The target was the ribonuclease VapC.

Target sequence: MTRPIIDASVALNWFLSSEHTPASLALLETEHIRAPDILTAEVRGVLRSLASTGDISTVVLSAMERRLGLLAIETLPSDPHLKEAYRLAQILSEPIYSCIYLALAMATDAPLVTSDRRFYSAVRRVGATGGQVRFVGEEV

Starting binder sequence: SSLEKLFKILGNPEDLLDVVKEAIDEEEERDGDDDDLDDEQIDRLVDEYVDEWKDYYEKFAEENGFDPDELYSKEDMKEEFKEKIYEER

Here is the predicted structure of the unmutated complex.
Amino acid sequence: MTRPIIDASVALNWFLSSEHTPASLALLETEHIRAPDILTAEVRGVLRSLASTGDISTVVLSAMERRLGLLAIETLPSDPHLKEAYRLAQILSEPIYSCIYLALAMATDAPLVTSDRRFYSAVRRVGATGGQVRFVGEEV
Amino acid sequence: SSLEKLFKILGNPEDLLDVVKEAIDEEEERDGDDDDLDDEQIDRLVDEYVDEWKDYYEKFAEENGFDPDELYSKEDMKEEFKEKIYEER
């Protein structure tokens, strides 16, 4: 049982259509997915930014936020992983909050599933971390 | 079914009805005036929310291979939501 960690890029595909939406929806249907407890705030922040610029309506925003609150995603504390996330951010030259997801995945010996190709590539290029990340919908 | 998968992921019409009811409650609780919305104001709010949600939901369904024709028509949703809201008042 792998119980993968997901990041905000995967969760956003559930609400905002992209080429990775089918694979992200399949993951939600077929896996016991987990995330750090910062996931909901990150997803809400992106959706609210899109509403503020008019890319989605406030009606659609409200429906998305209500649905997000009803999804049964297992969340785990982020705080224990901040020190390792800082170290990973330095090694990878990636933002600390992206590395919180990776640090949690490493600590739980679970894959991190992402649809952020740039972050995926950055993690794959480092031998110590490359085995921990999957791109959504792709085989290992 | 295609519709059941879409509801599991994005929610069903009952989720939107709750969003509309919350919007009505917020409007009726505004500072300085506690007049309830009249029937015409409720109708416009329901119409707006259903139109915007259906447009989003149908576009998402089409882009991802779900059958949008299985959804309630806009007119049926509007009539049902108005009926349910009026029954509570």
């Amino acid at each position: 049982m792998t119980r993968p960690i997901i990041d905000a890029s995967v969760a956003l595909n559930w609400f905002l259509s992209s080429e990775h939406t089918p694979a992200s929806l399949a993951l939600l249907e077929t896996e016991h997915i987990r995330a750090p407890d910062i996931l909901t705030a990150e997803v809400r922040g992106v959706l609210r930014s899109l509403a503020s610029t008019g890319d989605i309506s406030t009606v659609v925003l409200s429906a998305m936020e209500r649905r997000l609150g009803l999804l049964a995603i297992e969340t785990l504390p982020s705080d224990p992983h901040l020190k390792e996330a800082y170290r990973l951010a330095q090694i990878l030259s990636e933002p600390i909050y992206s590395c919180i997801y990776l640090a949690l995945a490493m600590a739980t010996d679970a894959p991190l599933v992402t649809s952020d190709r740039r972050f995926y590539s950055a993690v794959r290029r480092v031998g110590a971390t490359g085995g921990q990340v999957r791109f959504v919908g792709e085989e290992v | 079914s295609s519709l059941e998968k879409l509801f599991k992921i994005l929610g069903n019409p009952e989720d939107l009805l709750d969003v509309v009811k919350e919007a009505i409650d917020e409007e009726e609780e505004r500072d300085g005036d506690d007049d309830d919305l009249d029937d015409e104001q409720i109708d416009r709010l329901v119409d707006e929310y259903v139109d915007e949600w259906k447009d989003y939901y149908e576009k998402f369904a089409e882009e991802n291979g779900f059958d949008p024709d299985e959804l309630y028509s806009k007119e049926d949703m509007k009539e049902e939501f108005k009926e349910k809201i009026y029954e509570e008042r």

Every structure and binding outcome here came from a prediction model, and none was measured in the lab.

The first design combined I9K and F66L. The binder's Ile9 and Phe66 both rested against the target's Leu25, and the Ile9 backbone hydrogen-bonded to the target's Arg67. Predicted affinity decreased. Lys9 only grazed Arg67, Leu66 had no lasting contact, and the binder's Leu10 left the target's Phe15, although other leucines in the first helix moved in. Lysine may suit this greasy patch poorly, but the two mutations could not be separated.

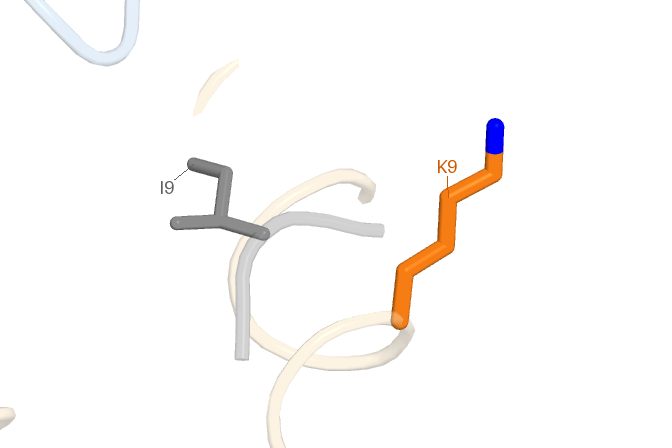
I9K with the old binder overlaid on the new pose, the old side chain gray and the new one orange; target residues, blue in these close-ups, are too distant to appear. Here and below, any dashes link polar atoms that lie close in one sampled model; the description keeps to bonds found in a majority of the models.

E22D shortened a glutamate in the binder's second helix that formed a salt bridge with the target's Arg66. The design underperformed in silico. Asp22 hardly reached the arginine, which suggests that the right charge also needed the right length.

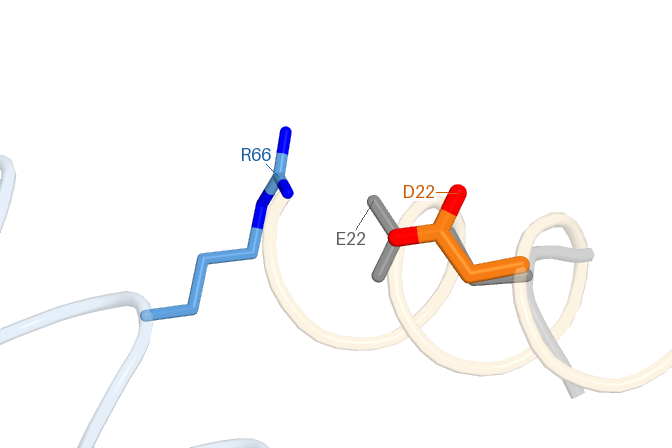
E22D beside the target's Arg66.

Next came L16Q with Y49V. Leu16 had no stable contact with the target, while Tyr49, in the third helix, lay against the target's Val59. The pair was strongly disfavored by the calculation. Val49 still met Val59 and Gln16 brushed the target's Ala63, but the binder's Leu10 lost Phe15. These small shifts did not explain so large a drop.

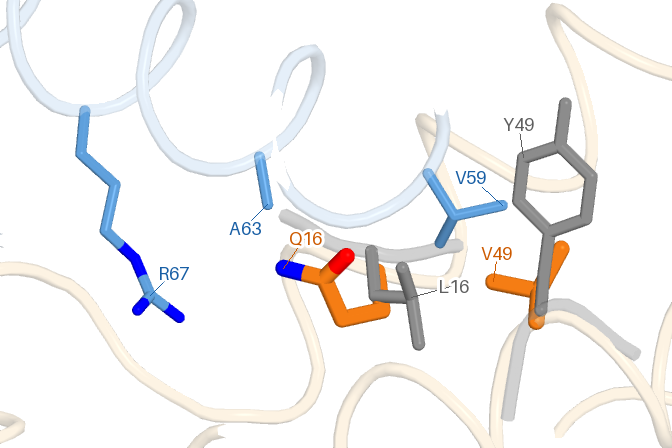
Y49V and L16Q with the target's Val59, Ala63 and Arg67.

N64Q lengthened an asparagine in the third helix that hydrogen-bonded to the target's Ser17 and touched its Thr21. This design was predicted to bind better, and it became the parent sequence. Gln64 kept those contacts and added a hydrogen bond to the backbone of the target's Ser18, probably because the extra methylene carried the amide farther into that loop. Elsewhere, the binder's Leu10 gained the target's Trp14 and Leu25, and its Asp15 settled against Ala63.

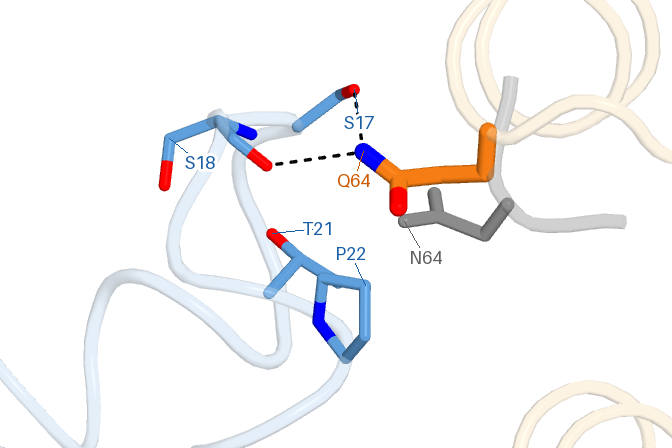
N64Q among the target's Ser17, Ser18, Thr21 and Pro22.

D15E lengthened that aspartate, which sat against the target's Ala63 and Arg67 and formed a salt bridge with the latter. Predicted affinity fell. Glu15 kept the bridge but shifted toward the target's Leu70, while the binder's Leu10 lost Trp14 and Leu25 and its Val19 lost Ala63. The shorter acid seemed to let the neighboring hydrophobic residues sit closer.

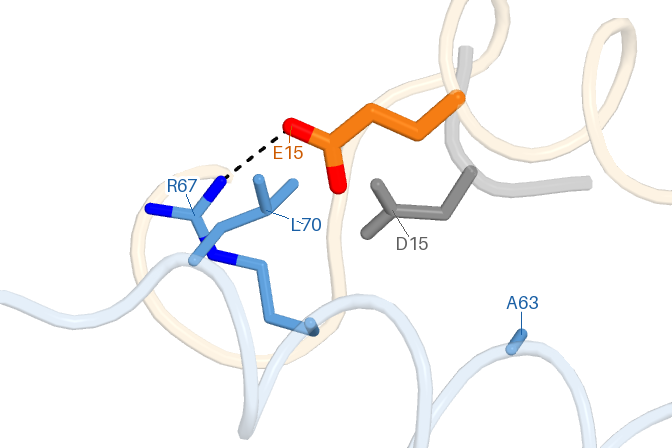
D15E with the target's Ala63, Arg67 and Leu70.

Y49S replaced the ring lying against the target's Val59 with a small polar side chain. The calculation had no real preference, and the parent sequence stayed. Ser49 still touched Val59, so the ring appeared dispensable. In hindsight, this cast suspicion on L16Q in the earlier pair, perhaps because Leu16 supported the binder's own fold, though that mutation was never tried alone.

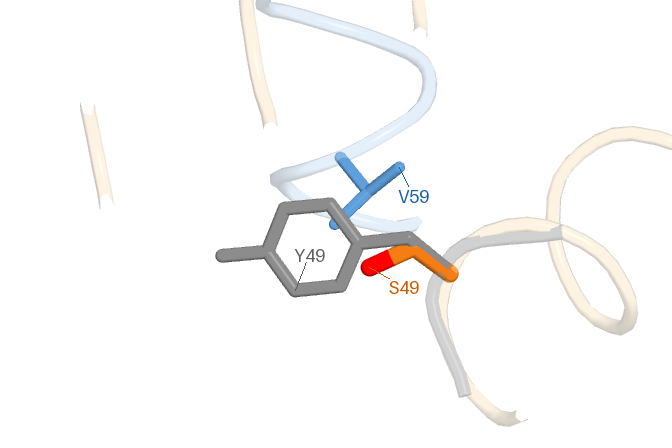
Y49S next to the target's Val59.

F60D and Q64M were made together. The binder's Phe60 covered the target's Phe15, Leu16, Ser17 and Thr21, and Gln64 hydrogen-bonded to Ser17 and Ser18. The design was predicted to bind far worse. Asp60 managed only a hydrogen bond to Ser17, while Met64 touched Ser17 and Pro22 without replacing the polar bonds. The binder's Tyr56 and Glu63 also lost their hydrogen bonds to the target. Removing both the ring and the amide likely unsettled this whole patch.

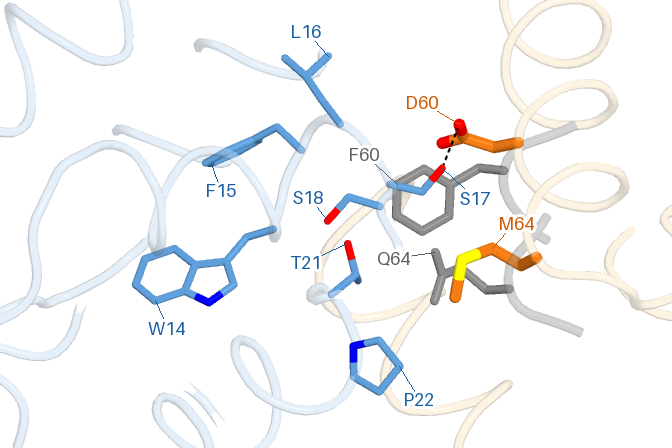
F60D and Q64M with the target's Trp14 through Ser18, Thr21 and Pro22.

Another design paired L3K with E52Y. Leu3 leaned on the target's Pro22, and Glu52 hydrogen-bonded to its Ser57. It badly underperformed the parent sequence in silico. The model could not place the binder with confidence, so no new contacts could be read. Either a charge at a hydrophobic contact or a bulky ring at a polar one could have been responsible.

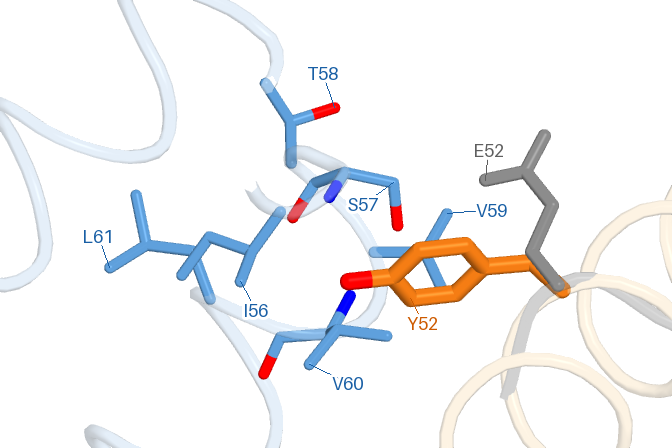
E52Y overlaid on the earlier design's pose, near the target's Ile56 through Leu61.

Y49L and F60T changed the binder's tyrosine beside Val59 and its phenylalanine over the target's Phe15, Leu16, Ser17 and Thr21. Predicted affinity decreased sharply. Leu49 kept Val59, but Thr60 merely skimmed Ser17, and the binder's Leu10 and Asp15 lost some packing. Since position 49 had tolerated serine, losing the Phe60 ring was the likelier cause.

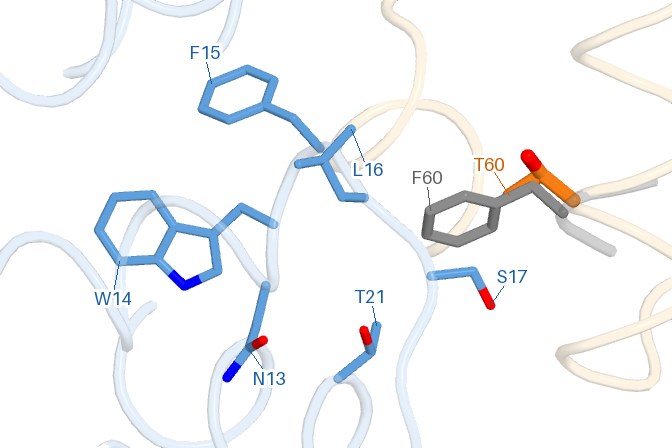
F60T with the target's Asn13 through Ser17 and Thr21.

L10I and G11F altered the end of the first helix and the loop after it. Leu10 touched the target's Trp14, Leu25 and Leu71, whereas Gly11 had no regular partner. The calculation favored this design, which became the new parent sequence. Ile10 held the old contacts and added the target's Phe15 and Leu28, while Phe11 lightly brushed Trp14 and Phe15. Fuller coverage of this hydrophobic surface was a plausible reason, though neither mutation was tested alone.

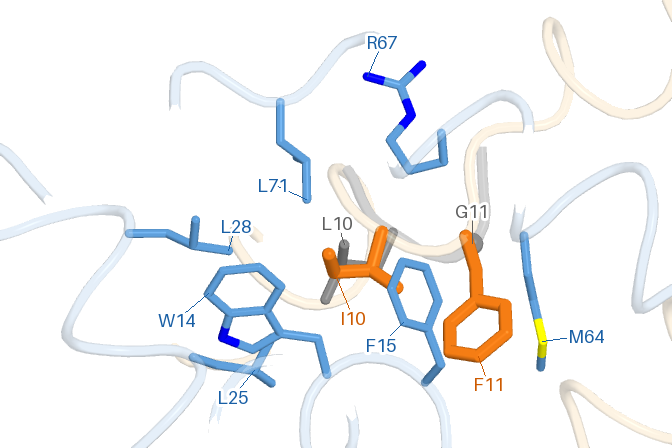
L10I and G11F with the target's Trp14, Phe15, Leu25, Leu28, Met64, Arg67 and Leu71.

E52Q removed the charge from the glutamate that hydrogen-bonded to the target's Ser57. Predicted affinity was essentially unchanged, so the mutation was not kept. Gln52 preserved the bond and touched Val59, suggesting that a neutral polar group served equally well.

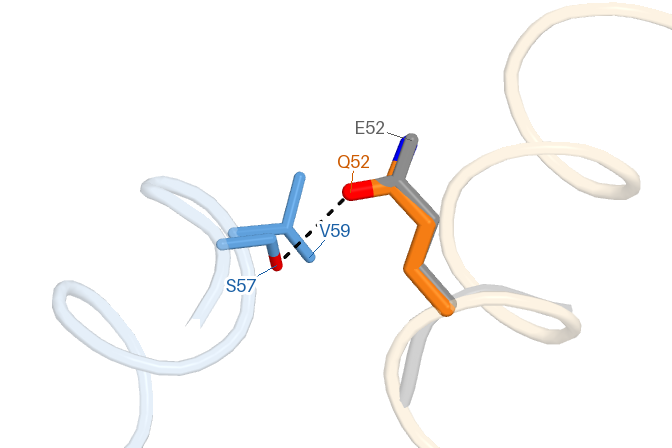
E52Q with the target's Ser57 and Val59.

K5R changed a lysine in the first helix that made no consistent contact with the target. The design performed on a par with the parent sequence in silico and was set aside. Arg5 formed a salt bridge with the target's Glu29, but such pairs often add little when exposed to water.

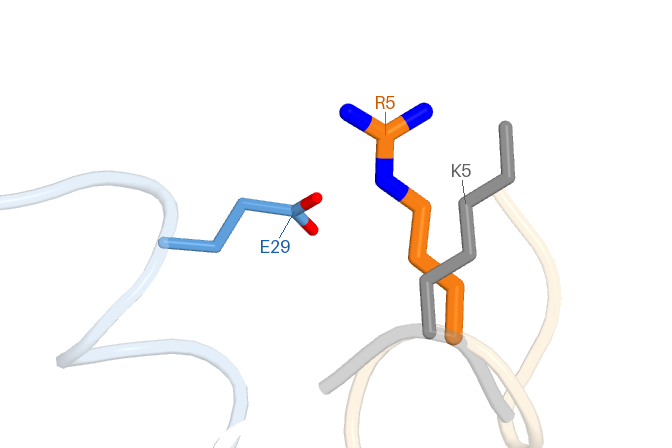
K5R beside the target's Glu29.

S2V came with I9E. Ser2 had no settled partner, and Ile9 hydrogen-bonded to the target's Arg67 through its backbone. The pair was neither favored nor disfavored, and was not carried forward. Val2 reached the target's Glu29, and Glu9 kept the hydrogen bond, which needed no particular side chain.

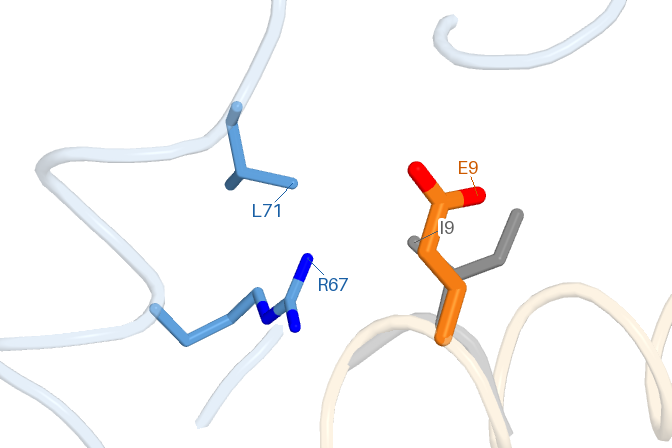
I9E with the target's Arg67 and Leu71.

D38S changed a binder loop residue that lay clear of the target. Predicted binding held steady, and the parent sequence remained. Ser38 made no lasting contact either, so this charge probably mattered little to the interface.

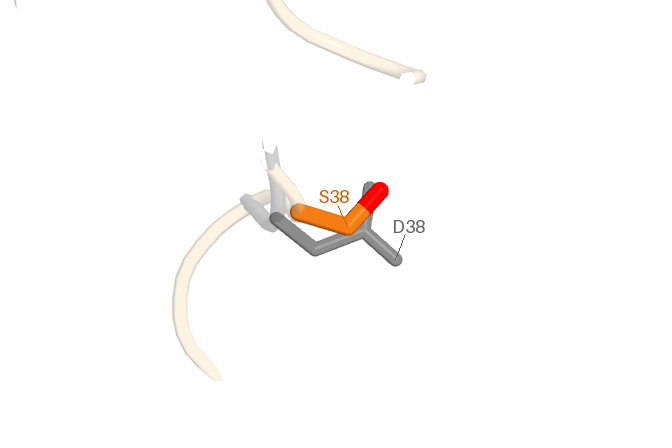
D38S, with no target residue near enough to be drawn.

K5R returned alongside W53Y. Lys5 was unengaged, and Trp53 just grazed the target's Val60 and Ala63. The design was predicted to bind about as well as the parent sequence and was not adopted. Arg5 again paired with Glu29, and Tyr53 rested on Ala63. The first helix gained contacts around the target's Ala26, Leu28 and Glu29, but Ile9 lost its bond to Arg67 and Ile10 left Trp14 and Phe15. Gains and losses may have canceled.

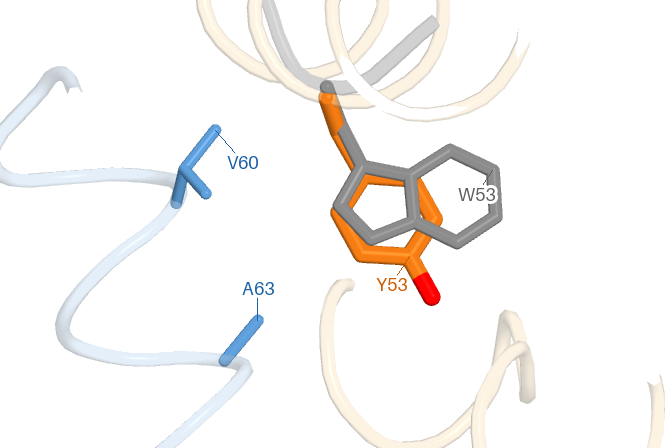
W53Y with the target's Val60 and Ala63.

I9A and W53L shrank the isoleucine whose backbone bonded to the target's Arg67 and the tryptophan that skimmed its Val60 and Ala63. This combination was disfavored by the calculation. Ala9 kept the bond and Leu53 met Val59 and Val60, but the binder's Asp15 no longer nestled against Ala63 and Arg67. Less bulk may have loosened the support around the second helix, though either mutation could have done so.

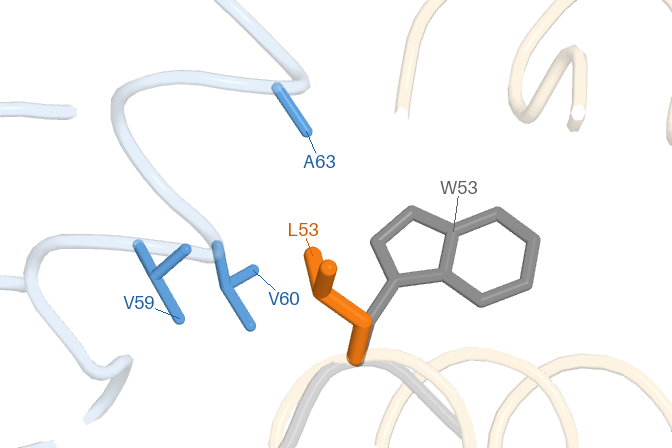
W53L with the target's Val59, Val60 and Ala63.

L6I swapped in an isomer where Leu6 lay against the target's Leu25, Leu28 and Glu29. It made no appreciable difference in silico, and leucine stayed. Ile6 touched the same residues, so the site appeared to accept either shape.

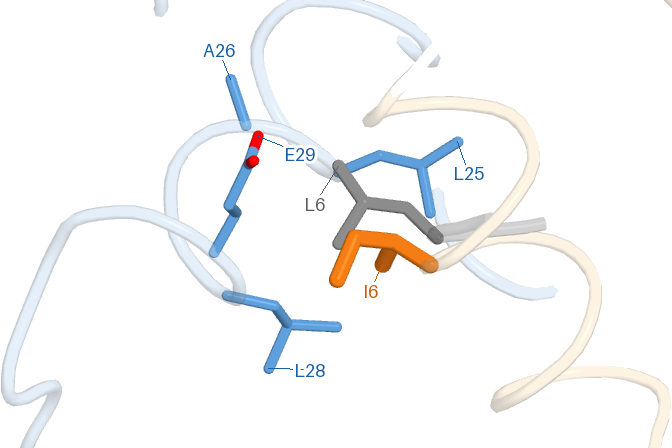
L6I with the target's Leu25, Ala26, Leu28 and Glu29.

I10Y put an aromatic ring in place of the isoleucine nestled among the target's Trp14, Phe15, Leu25, Leu28 and Leu71. The design was predicted to bind worse. Tyr10 picked up Arg67 but gave up Trp14 and Phe15, and the binder's Asp15 lost Ala63. The long, polar-tipped ring probably fitted this hollow less well than a compact aliphatic side chain.

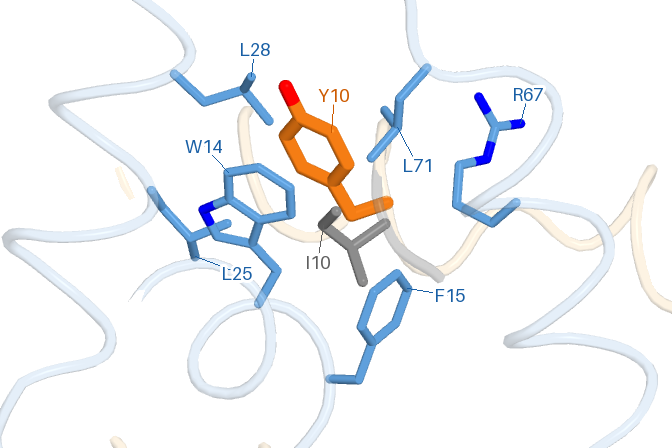
I10Y with the target's Trp14, Phe15, Leu25, Leu28, Arg67 and Leu71.

K5R and E52Q were then combined, changing the unengaged lysine and the glutamate bonded to the target's Ser57. Predicted affinity stayed about level, and the parent sequence was retained. Arg5 paired with Glu29 and Gln52 met Ser57 and Val59, just as each had alone, and apparently to as little effect.

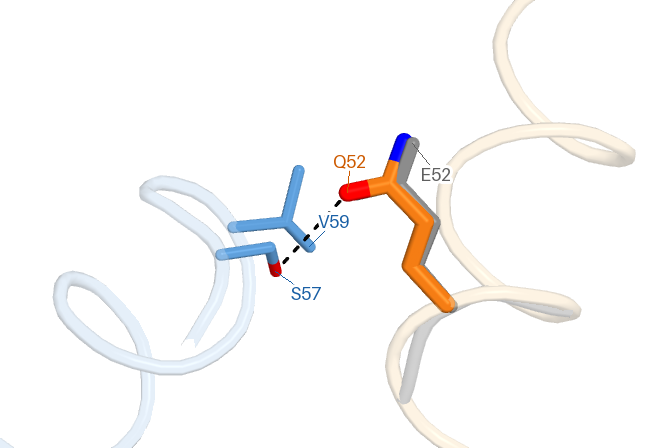
E52Q, from the combined design, with the target's Ser57 and Val59.

The best design overall carried N64Q, L10I and G11F. It was predicted to bind far better than the starting binder, with a confidently modelled interface.

Final binder sequence: SSLEKLFKIIFNPEDLLDVVKEAIDEEEERDGDDDDLDDEQIDRLVDEYVDEWKDYYEKFAEEQGFDPDELYSKEDMKEEFKEKIYEER

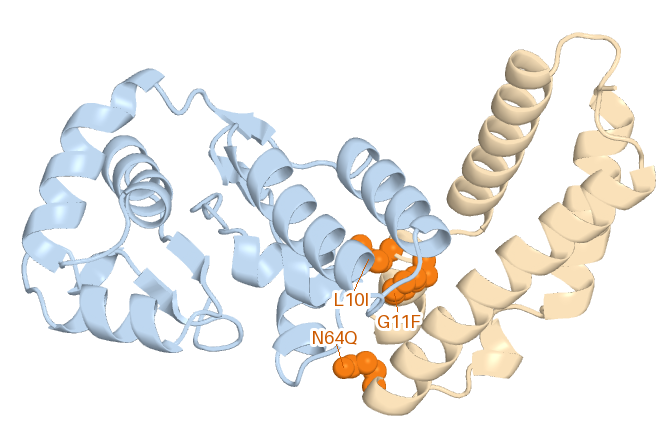
The final complex, with the target in pale blue, the binder in pale orange and the side chains that differ from the start as orange spheres.

For this target, the predictions favored a binder that covered the hydrophobic surface around Trp14, Phe15, Leu25 and Leu28. That meant a branched aliphatic residue at binder position 10, best as isoleucine alongside Phe11, with leucine or isoleucine at 6 and the Phe60 ring on the other side. Around the target's Phe15 to Ser18, they favored hydrogen bonding, with glutamine preferred to asparagine at binder position 64. The binder's Tyr56 and Glu63 also bonded there but were never varied. The target's Arg67 and Arg66 were best met by acids of matched length, Asp15 and Glu22 respectively.

Binder positions 38 and 49 accepted serine, 52 accepted glutamine, and an added salt bridge to the target's Glu29 brought no predicted gain. The calculations argued against tyrosine at binder position 10 and against swapping the acid lengths at 15 and 22. On the less direct evidence of paired mutations, they also disfavored small polar residues at 60 and glutamine in place of Leu16.